# Designing a minibinder against a TonB C-terminal domain

This site poses a problem of matching two kinds of chemistry. Aromatic and aliphatic side chains offer surface to bury, while strands and loops expose backbone groups that give up water only at a cost. The target is a TonB C-terminal domain-containing protein from a Verrucomicrobiota bacterium, and the binder is a helical 69-residue miniprotein. Every structure and binding effect described here is predicted by computation rather than measured.

Target sequence: MSQCLVDRGFAALSLITTLLLCGCSSPNLAIEANPMPEKQVATYMTSVTPSSAYDTPPKFLKGYAPFFPAMEAKRRHWGYAVVEFSVRADGATSDIRPIIATAYSFAEEAMYAVQNWRFAPARKHDQPVLVRMRLPFTFRS

Starting binder: MIEVKVKTVKEAREFLKDMGPEGFLKSGKEILDQLKEEGDKELLEVFEEYKSQAEQMKELFKSGKFALQ

Modelled complex:
Amino acid sequence: MSQCLVDRGFAALSLITTLLLCGCSSPNLAIEANPMPEKQVATYMTSVTPSSAYDTPPKFLKGYAPFFPAMEAKRRHWGYAVVEFSVRADGATSDIRPIIATAYSFAEEAMYAVQNWRFAPARKHDQPVLVRMRLPFTFRS
Amino acid sequence: MIEVKVKTVKEAREFLKDMGPEGFLKSGKEILDQLKEEGDKELLEVFEEYKSQAEQMKELFKSGKFALQ
């Protein structure tokens, strides 16, 4: 009975509830010690696009740097995240996923910044191609 | 001389997004000096934190660490 009412009458509330639940139930990220050890970062920097998929790698063109999360500035002075995303043939980013972070808020800020970024796309035989990338982000306040 | 006309943390973040990390690193000393003179410690901290983030992003793309895919 209550399932039918929620499904039919509460479209706007469903959108608000969905947004809140998505924020509350983020998947578990691997938590690592600070400072970011270069060898552990390298473990998460495994290739997700073979080098044979392109002749020219993507080149960063513009975008803002991730902000330091305000909550984490009160609790700790540093952290890191690794984020994976596609660089599309048009140079925009898509399918942005967190891989590891010392706290979710670091991954969140990195993903927000990456969403704003633009690249010159990767190319193969002078044609733009989609590639995936992983980037490490260090946070120091 | 760049004049910063922000009053809130949200306005500061929008200003920094528009300027970008390289633009901020070029003008950052003037901006930080202005904020110190105005005495707004909260905004100064936001801009100092972003300086650190902008420097790290510049080093990331300079070093080519992401190109190890």
């Amino acid at each position: 009975m209550s399932q039918c009412l929620v499904d039919r009458g509460f479209a706007a509330l469903s959108l608000i509830t969905t947004l809140l639940l998505c924020g509350c139930s983020s998947p578990n990220l691997a938590i690592e010690a600070n400072p970011m050890p270069e060898k552990q970062v390298a473990t998460y920097m495994t290739s997700v696009t073979p080098s044979s998929a392109y002749d020219t790698p993507p080149k960063f063109l513009k975008g803002y740097a991730p902000f330091f999360p305000a909550m984490e500035a009160k609790r700790r002075h540093w952290g890191y995240a690794v984020v994976e995303f596609s660089v599309r043939a048009d140079g925009a980013t898509s399918d942005i996923r967190p891989i590891i972070a010392t706290a979710y808020s670091f991954a969140e800020e990195a993903m927000y910044a990456v969403q704003n970024w633009r690249f010159a796309p990767a190319r193969k035989h002078d044609q733009p191609v989609l590639v995936r990338m992983r980037l490490p982000f260090t946070f120091r306040s | 001389m760049i004049e910063v006309k922000v009053k809130t943390v949200k306005e500061a973040r929008e200003f920094l997004k528009d300027m970008g990390p390289e633009g901020f690193l070029k003008s950052g000393k003037e901006i930080l000096d202005q904020l110190k003179e105005e005495g707004d410690k909260e905004l100064l901290e936001v801009f100092e934190e972003y300086k650190s983030q902008a420097e790290q992003m510049k080093e990331l793309f300079k070093s080519g660490k992401f190109a190890l895919q």

Each variant is built on and compared with the baseline, the best design up to that point.

1. Y50F removes the hydroxyl from binder Tyr50, a third-helix residue that hydrogen-bonds to the backbone of target Ala65 and lies against Ala65 and Phe67. The result is a large predicted loss, and the change is dropped. No reliable bound arrangement emerges, which suggests that the hydroxyl anchors the helix to this target loop.

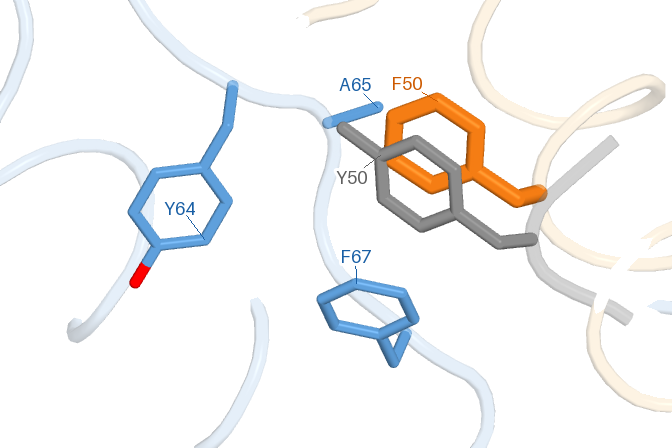
Y50F beside target Tyr64, Ala65 and Phe67, with the old side chain gray, the new one orange and target residues blue. Only one of the repeated predictions is pictured each time, with dashes for its possible hydrogen bonds; only those that persist from model to model count as bonds in the text.

2. F61Y adds a hydroxyl to binder Phe61, which sits among target Phe60, Trp117 and Leu135. The modelled interaction gets weaker, so phenylalanine stays. The tyrosine keeps target Phe60 and bonds to the Gly63 backbone, but leaves Trp117 and Leu135. Satisfying the hydroxyl probably draws the ring out of its hydrophobic seat.

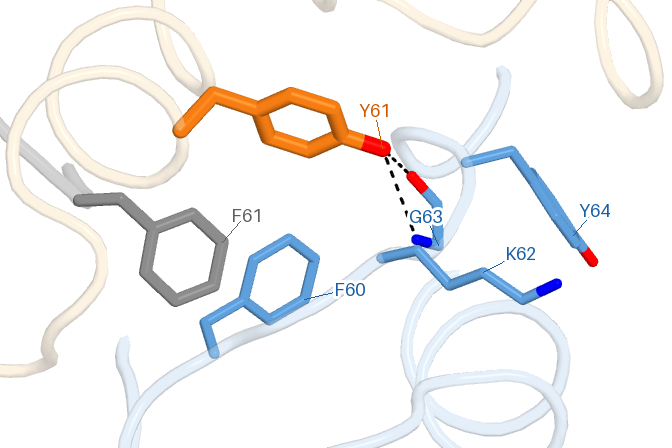
F61Y near target Phe60, Gly63 and Tyr64, with the old binder laid onto the new pose.

3. Q69I replaces the binder's last residue, a glutamine that only grazes target Ser47, Thr49 and Tyr54. This is predicted to strengthen binding, and it enters the baseline. Ile69 rests against target Arg134 and makes a backbone-to-backbone hydrogen bond with Arg132. The tail seems to settle along the target strand, outweighing contacts lost by binder Ser52 and Gln53.

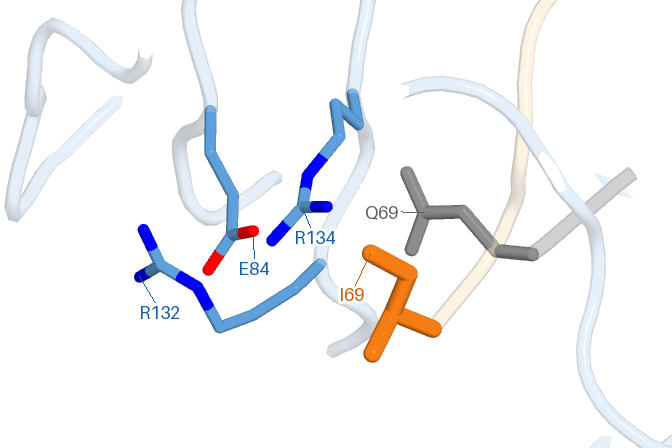
Q69I near target Glu84, Arg132 and Arg134, with the old binder laid onto the new pose.

4. F66K puts a charge in the binder's tail loop, where Phe66 covers target Met133 and Leu135. A predicted loss follows, and the baseline stands. Lysine finds no lasting partner, and neighbouring binder Ala67 loses its backbone bond to target Arg134. The ring likely both shields this greasy patch and steadies the tail.

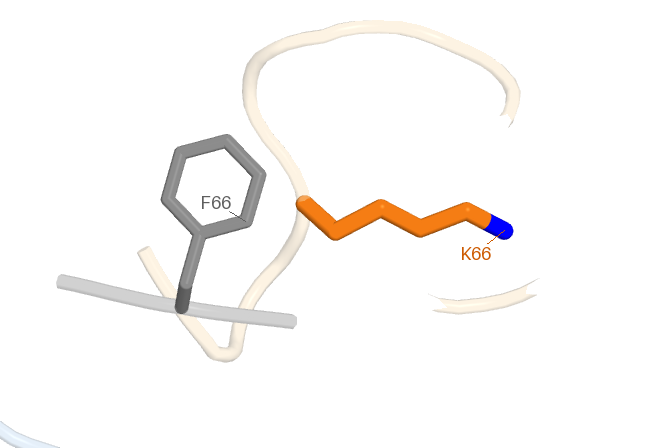
F66K, with the old binder laid onto the new pose and no target residue close enough to draw.

5. M57A shortens binder Met57, which reaches from the third helix to target Phe60, Tyr64, Ala65 and Trp117. The modelled interaction gets much weaker, and methionine is retained. Alanine touches only target Ala65, and binder Leu60 and Phe61 also lose contacts. The change probably leaves a cavity in the middle of the interface.

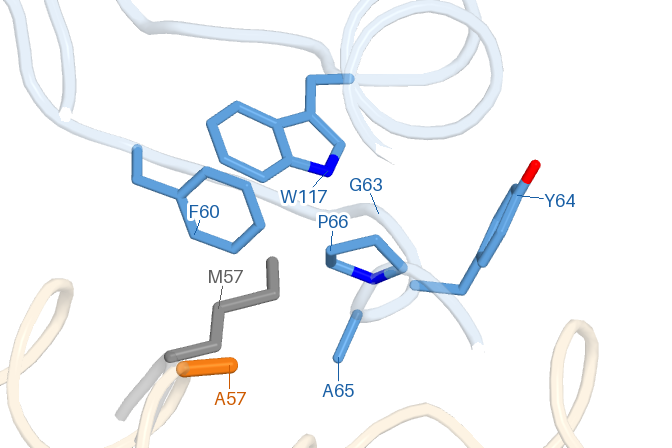
M57A among target Phe60, Tyr64, Ala65 and Trp117.

6. L16Y enlarges binder Leu16, a first-helix residue lying against target Phe67. It is predicted to weaken binding sharply and is discarded. The tyrosine merely brushes target Tyr64 and Phe67, while binder Arg13 loses its bond to the target's Phe68 backbone. The rigid ring may fit poorly enough to disturb its neighbours.

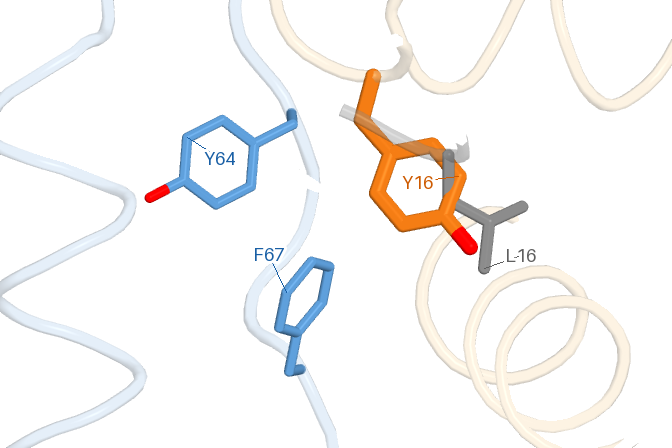
L16Y beside target Tyr64 and Phe67.

7. R13Y and Q53W arrive together. Binder Arg13 touches target Phe67, bonds to the Phe68 backbone and forms a salt bridge with Glu109; binder Gln53 bonds to the backbone of target Thr138 and Arg140 and touches Phe139. The pair brings a large predicted loss, and neither is kept. The binder shifts, with Tyr13 retaining only target Phe67 and Trp53 moving to the patch around target Phe60 and Trp117. Added aromatic surface apparently cannot replace the polar links, though the blame cannot be divided.

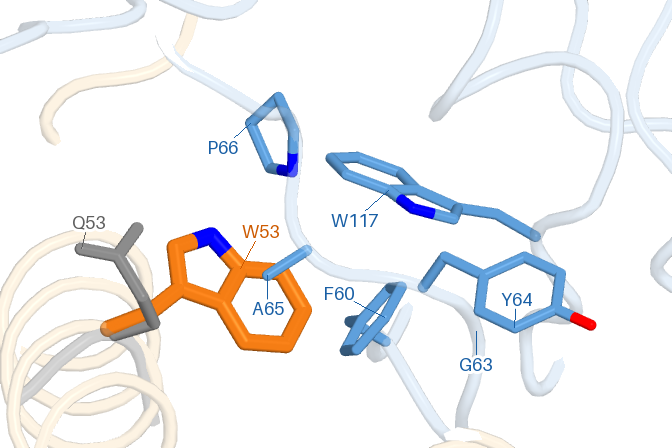
Q53W among target Phe60, Tyr64, Ala65, Pro66 and Trp117, with the old binder laid onto the new pose.

8. I69V trims binder Ile69, which touches target Arg134 and pairs with the Arg132 backbone. Predicted binding is essentially unchanged, so isoleucine remains. Valine keeps the backbone bond and meets target Val48, Glu84 and Arg132, suggesting that the extra carbon matters little.

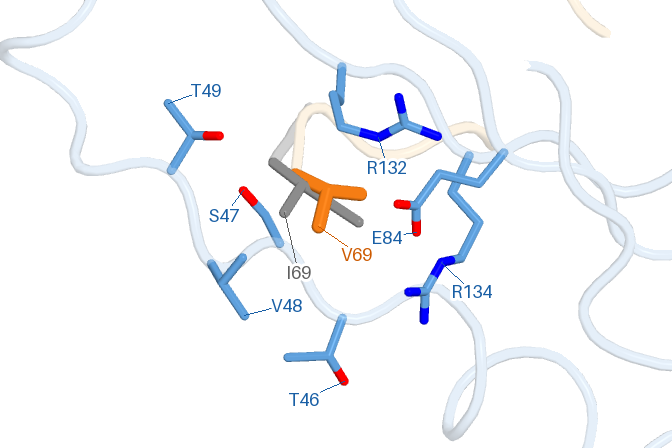
I69V near target Val48, Glu84, Arg132 and Arg134.

9. I69F puts a ring in place of the same isoleucine, beside target Arg132 and Arg134. The modelled interaction holds level, and the baseline is unaltered. Phe69 touches target Val48, Pro50, Glu84 and Arg132, with the backbone bond intact. That shared bond may matter more than side-chain size.

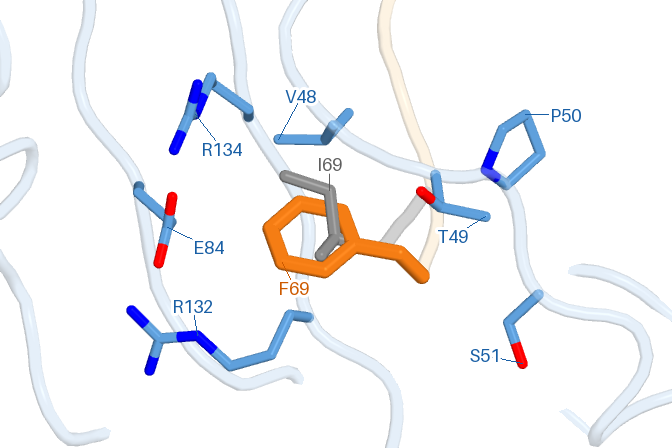
I69F near target Val48, Pro50, Glu84 and Arg132.

10. R13K and F61K place lysines at two binder positions. Arg13 engages target Phe67, Phe68 and Glu109, while Phe61 now contacts target Phe60, Trp117, Phe119 and Leu135. Together they are predicted to weaken binding and are set aside. Lys13 keeps only target Phe67, so positive charge alone does not preserve arginine's polar links here. Lys61 keeps only target Phe60, as might be expected of a charge in a nonpolar hollow. Either could explain the loss.

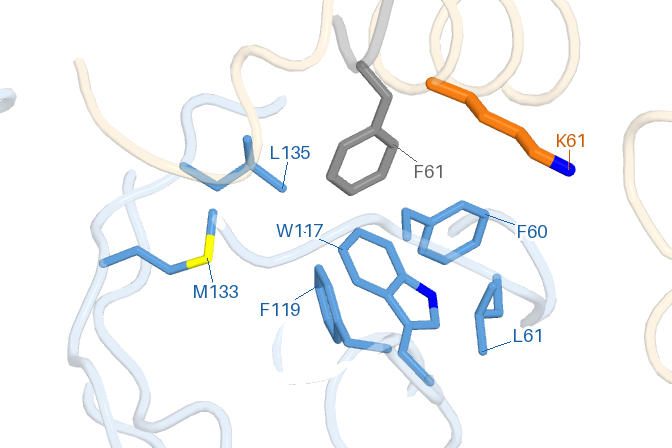
F61K among target Phe60, Trp117, Phe119 and Leu135.

11. P21A and A67P remove one binder proline and add another. Pro21, in the second helix, touches target Tyr64; Ala67, in the tail, touches target Met45 and pairs with the Arg134 backbone. There is no appreciable predicted change, and the pair is not adopted. Ala21 makes a backbone bond with target Gly63, while Pro67 keeps alanine's contacts and adds target Leu135. The effects could be individually small or could cancel.

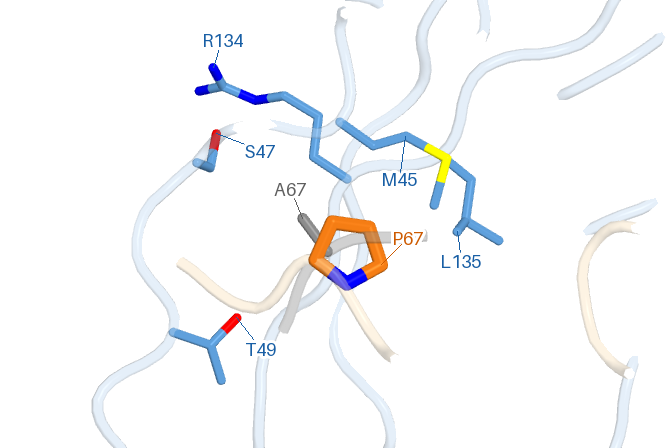
A67P near target Met45, Arg134 and Leu135.

12. L60W and F66Y alter two binder residues facing one target strand: Leu60 lies on Leu135 and Pro136, and Phe66 on Met133 and Leu135. The outcome is a predicted gain, and both join the baseline. Trp60 extends to target Phe137, while Tyr66 preserves the old ring's contacts. Broader coverage of the strand is a plausible cause, but neither change is tested alone.

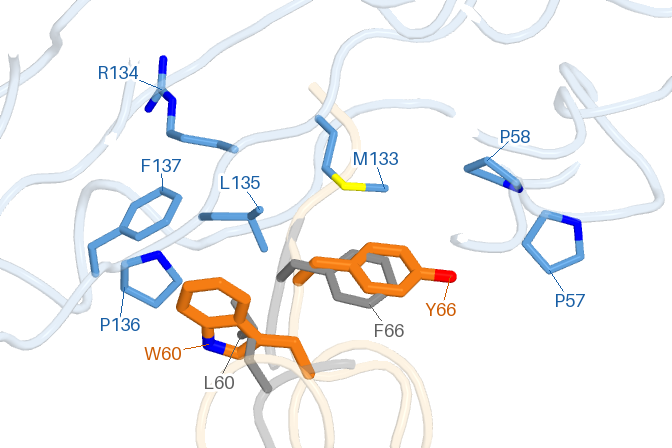
L60W and F66Y along target Met133, Leu135, Pro136 and Phe137.

13. P21A now comes alone, replacing a binder proline that sits against target Gly63 and Tyr64. The modelled interaction gets stronger, and the change is carried forward. Ala21 again bonds backbone to backbone with target Gly63, probably using the amide hydrogen that proline lacks. In variant 11, A67P or the different baseline may have masked this benefit.

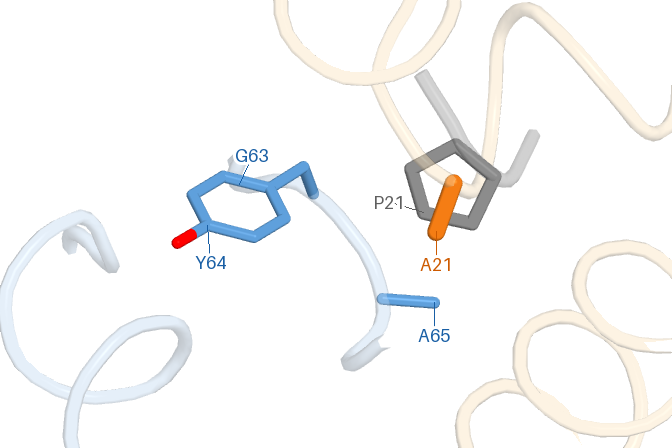
P21A beside target Gly63, Tyr64 and Ala65.

14. L16M and A67H change binder Leu16, against target Phe67, and binder Ala67, which touches target Met45 and pairs with Arg134. The combination gives a predicted loss and is left behind. Both new residues keep those contacts, and His67 adds a bond to the Met45 backbone. However, binder Leu68 loses backbone bonds to target Ser47 and Thr49. Histidine may crowd the tail, although methionine could also contribute.

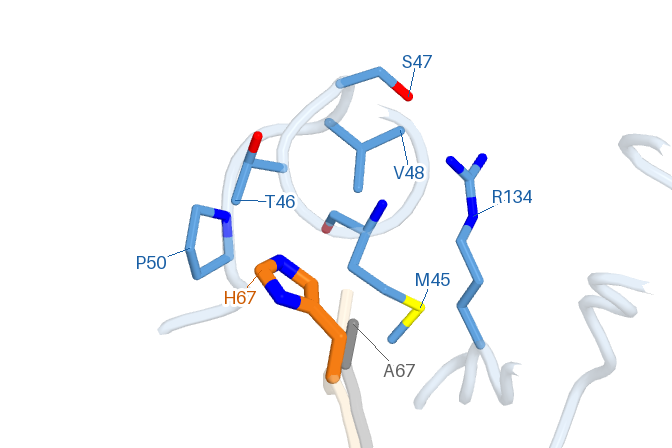
A67H near target Met45, Ser47 and Arg134.

15. K17R and E45R introduce arginines at binder Lys17, which lies along target Tyr64 and Phe67, and binder Glu45, which scarcely reaches target Ser141. Predicted binding stays about level, and neither is adopted. The contacts are also unchanged. Arginine presumably offers the rings a similar aliphatic stem, while position 45 seems too peripheral for its charge to count.

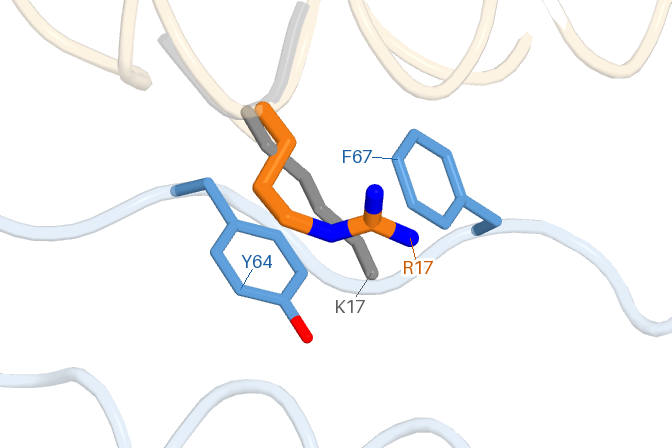
K17R beside target Tyr64 and Phe67.

16. I69T makes the binder's terminus more polar. In this baseline, Ile69 touches target Val48, Glu84 and Arg134, and its backbone bonds to Thr49 and Arg132. The predicted effect is neutral, so isoleucine stays. Threonine keeps target Val48 and the Arg132 bond, though the tail sheds other contacts. As with valine and phenylalanine, the surviving backbone pairing may explain the tolerance.

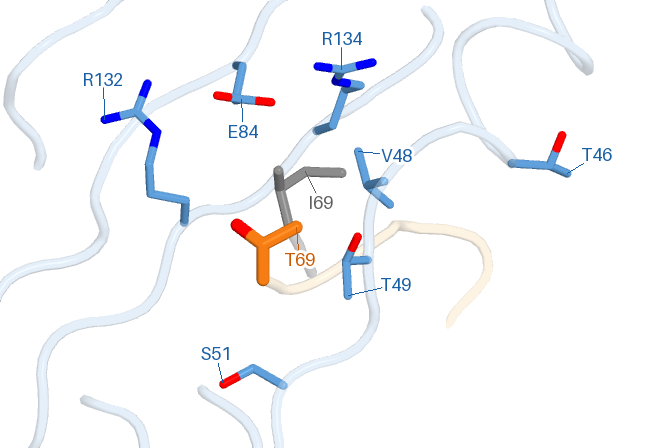
I69T near target Val48, Thr49, Glu84, Arg132 and Arg134.

The best design overall is variant 13, which carries Q69I, L60W, F66Y and P21A. It shows a large predicted gain over the start, and its interface is modelled with confidence.

Final binder: MIEVKVKTVKEAREFLKDMGAEGFLKSGKEILDQLKEEGDKELLEVFEEYKSQAEQMKEWFKSGKYALI

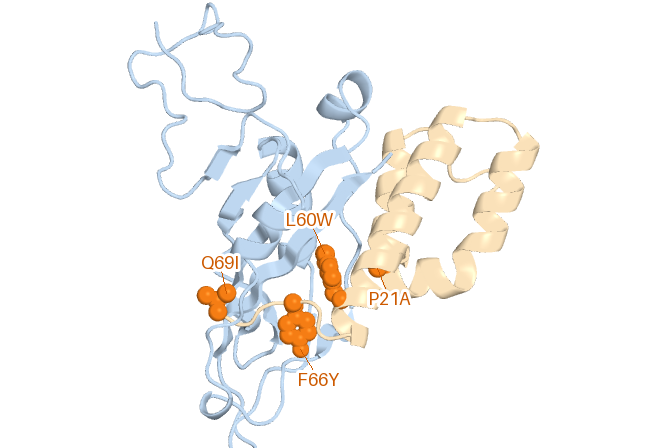
The final complex, with the target pale blue, the binder pale orange and side chains that differ from the start as orange spheres.

The predictions favor a hydrophobic centre: binder Met57 and Phe61 against target Phe60 and Trp117, with aromatic residues at binder positions 60 and 66 covering the target strand from Met133 to Phe137. They disfavor alanine at 57, a hydroxyl at 61 and lysine at 66. Beside target Phe67, they prefer leucine to tyrosine at binder position 16.

Around that centre, the predictions favor hydrogen bonds to the target's backbone. Binder Tyr50 needs its hydroxyl for target Ala65, and alanine at binder position 21 can pair with target Gly63. Binder Arg13, which also reaches target Glu109, and binder Gln53 look worth keeping, although each was changed only in combination. Finally, the tail should stay paired with target Arg132 and Arg134, with isoleucine, valine, phenylalanine or threonine at its tip in preference to glutamine.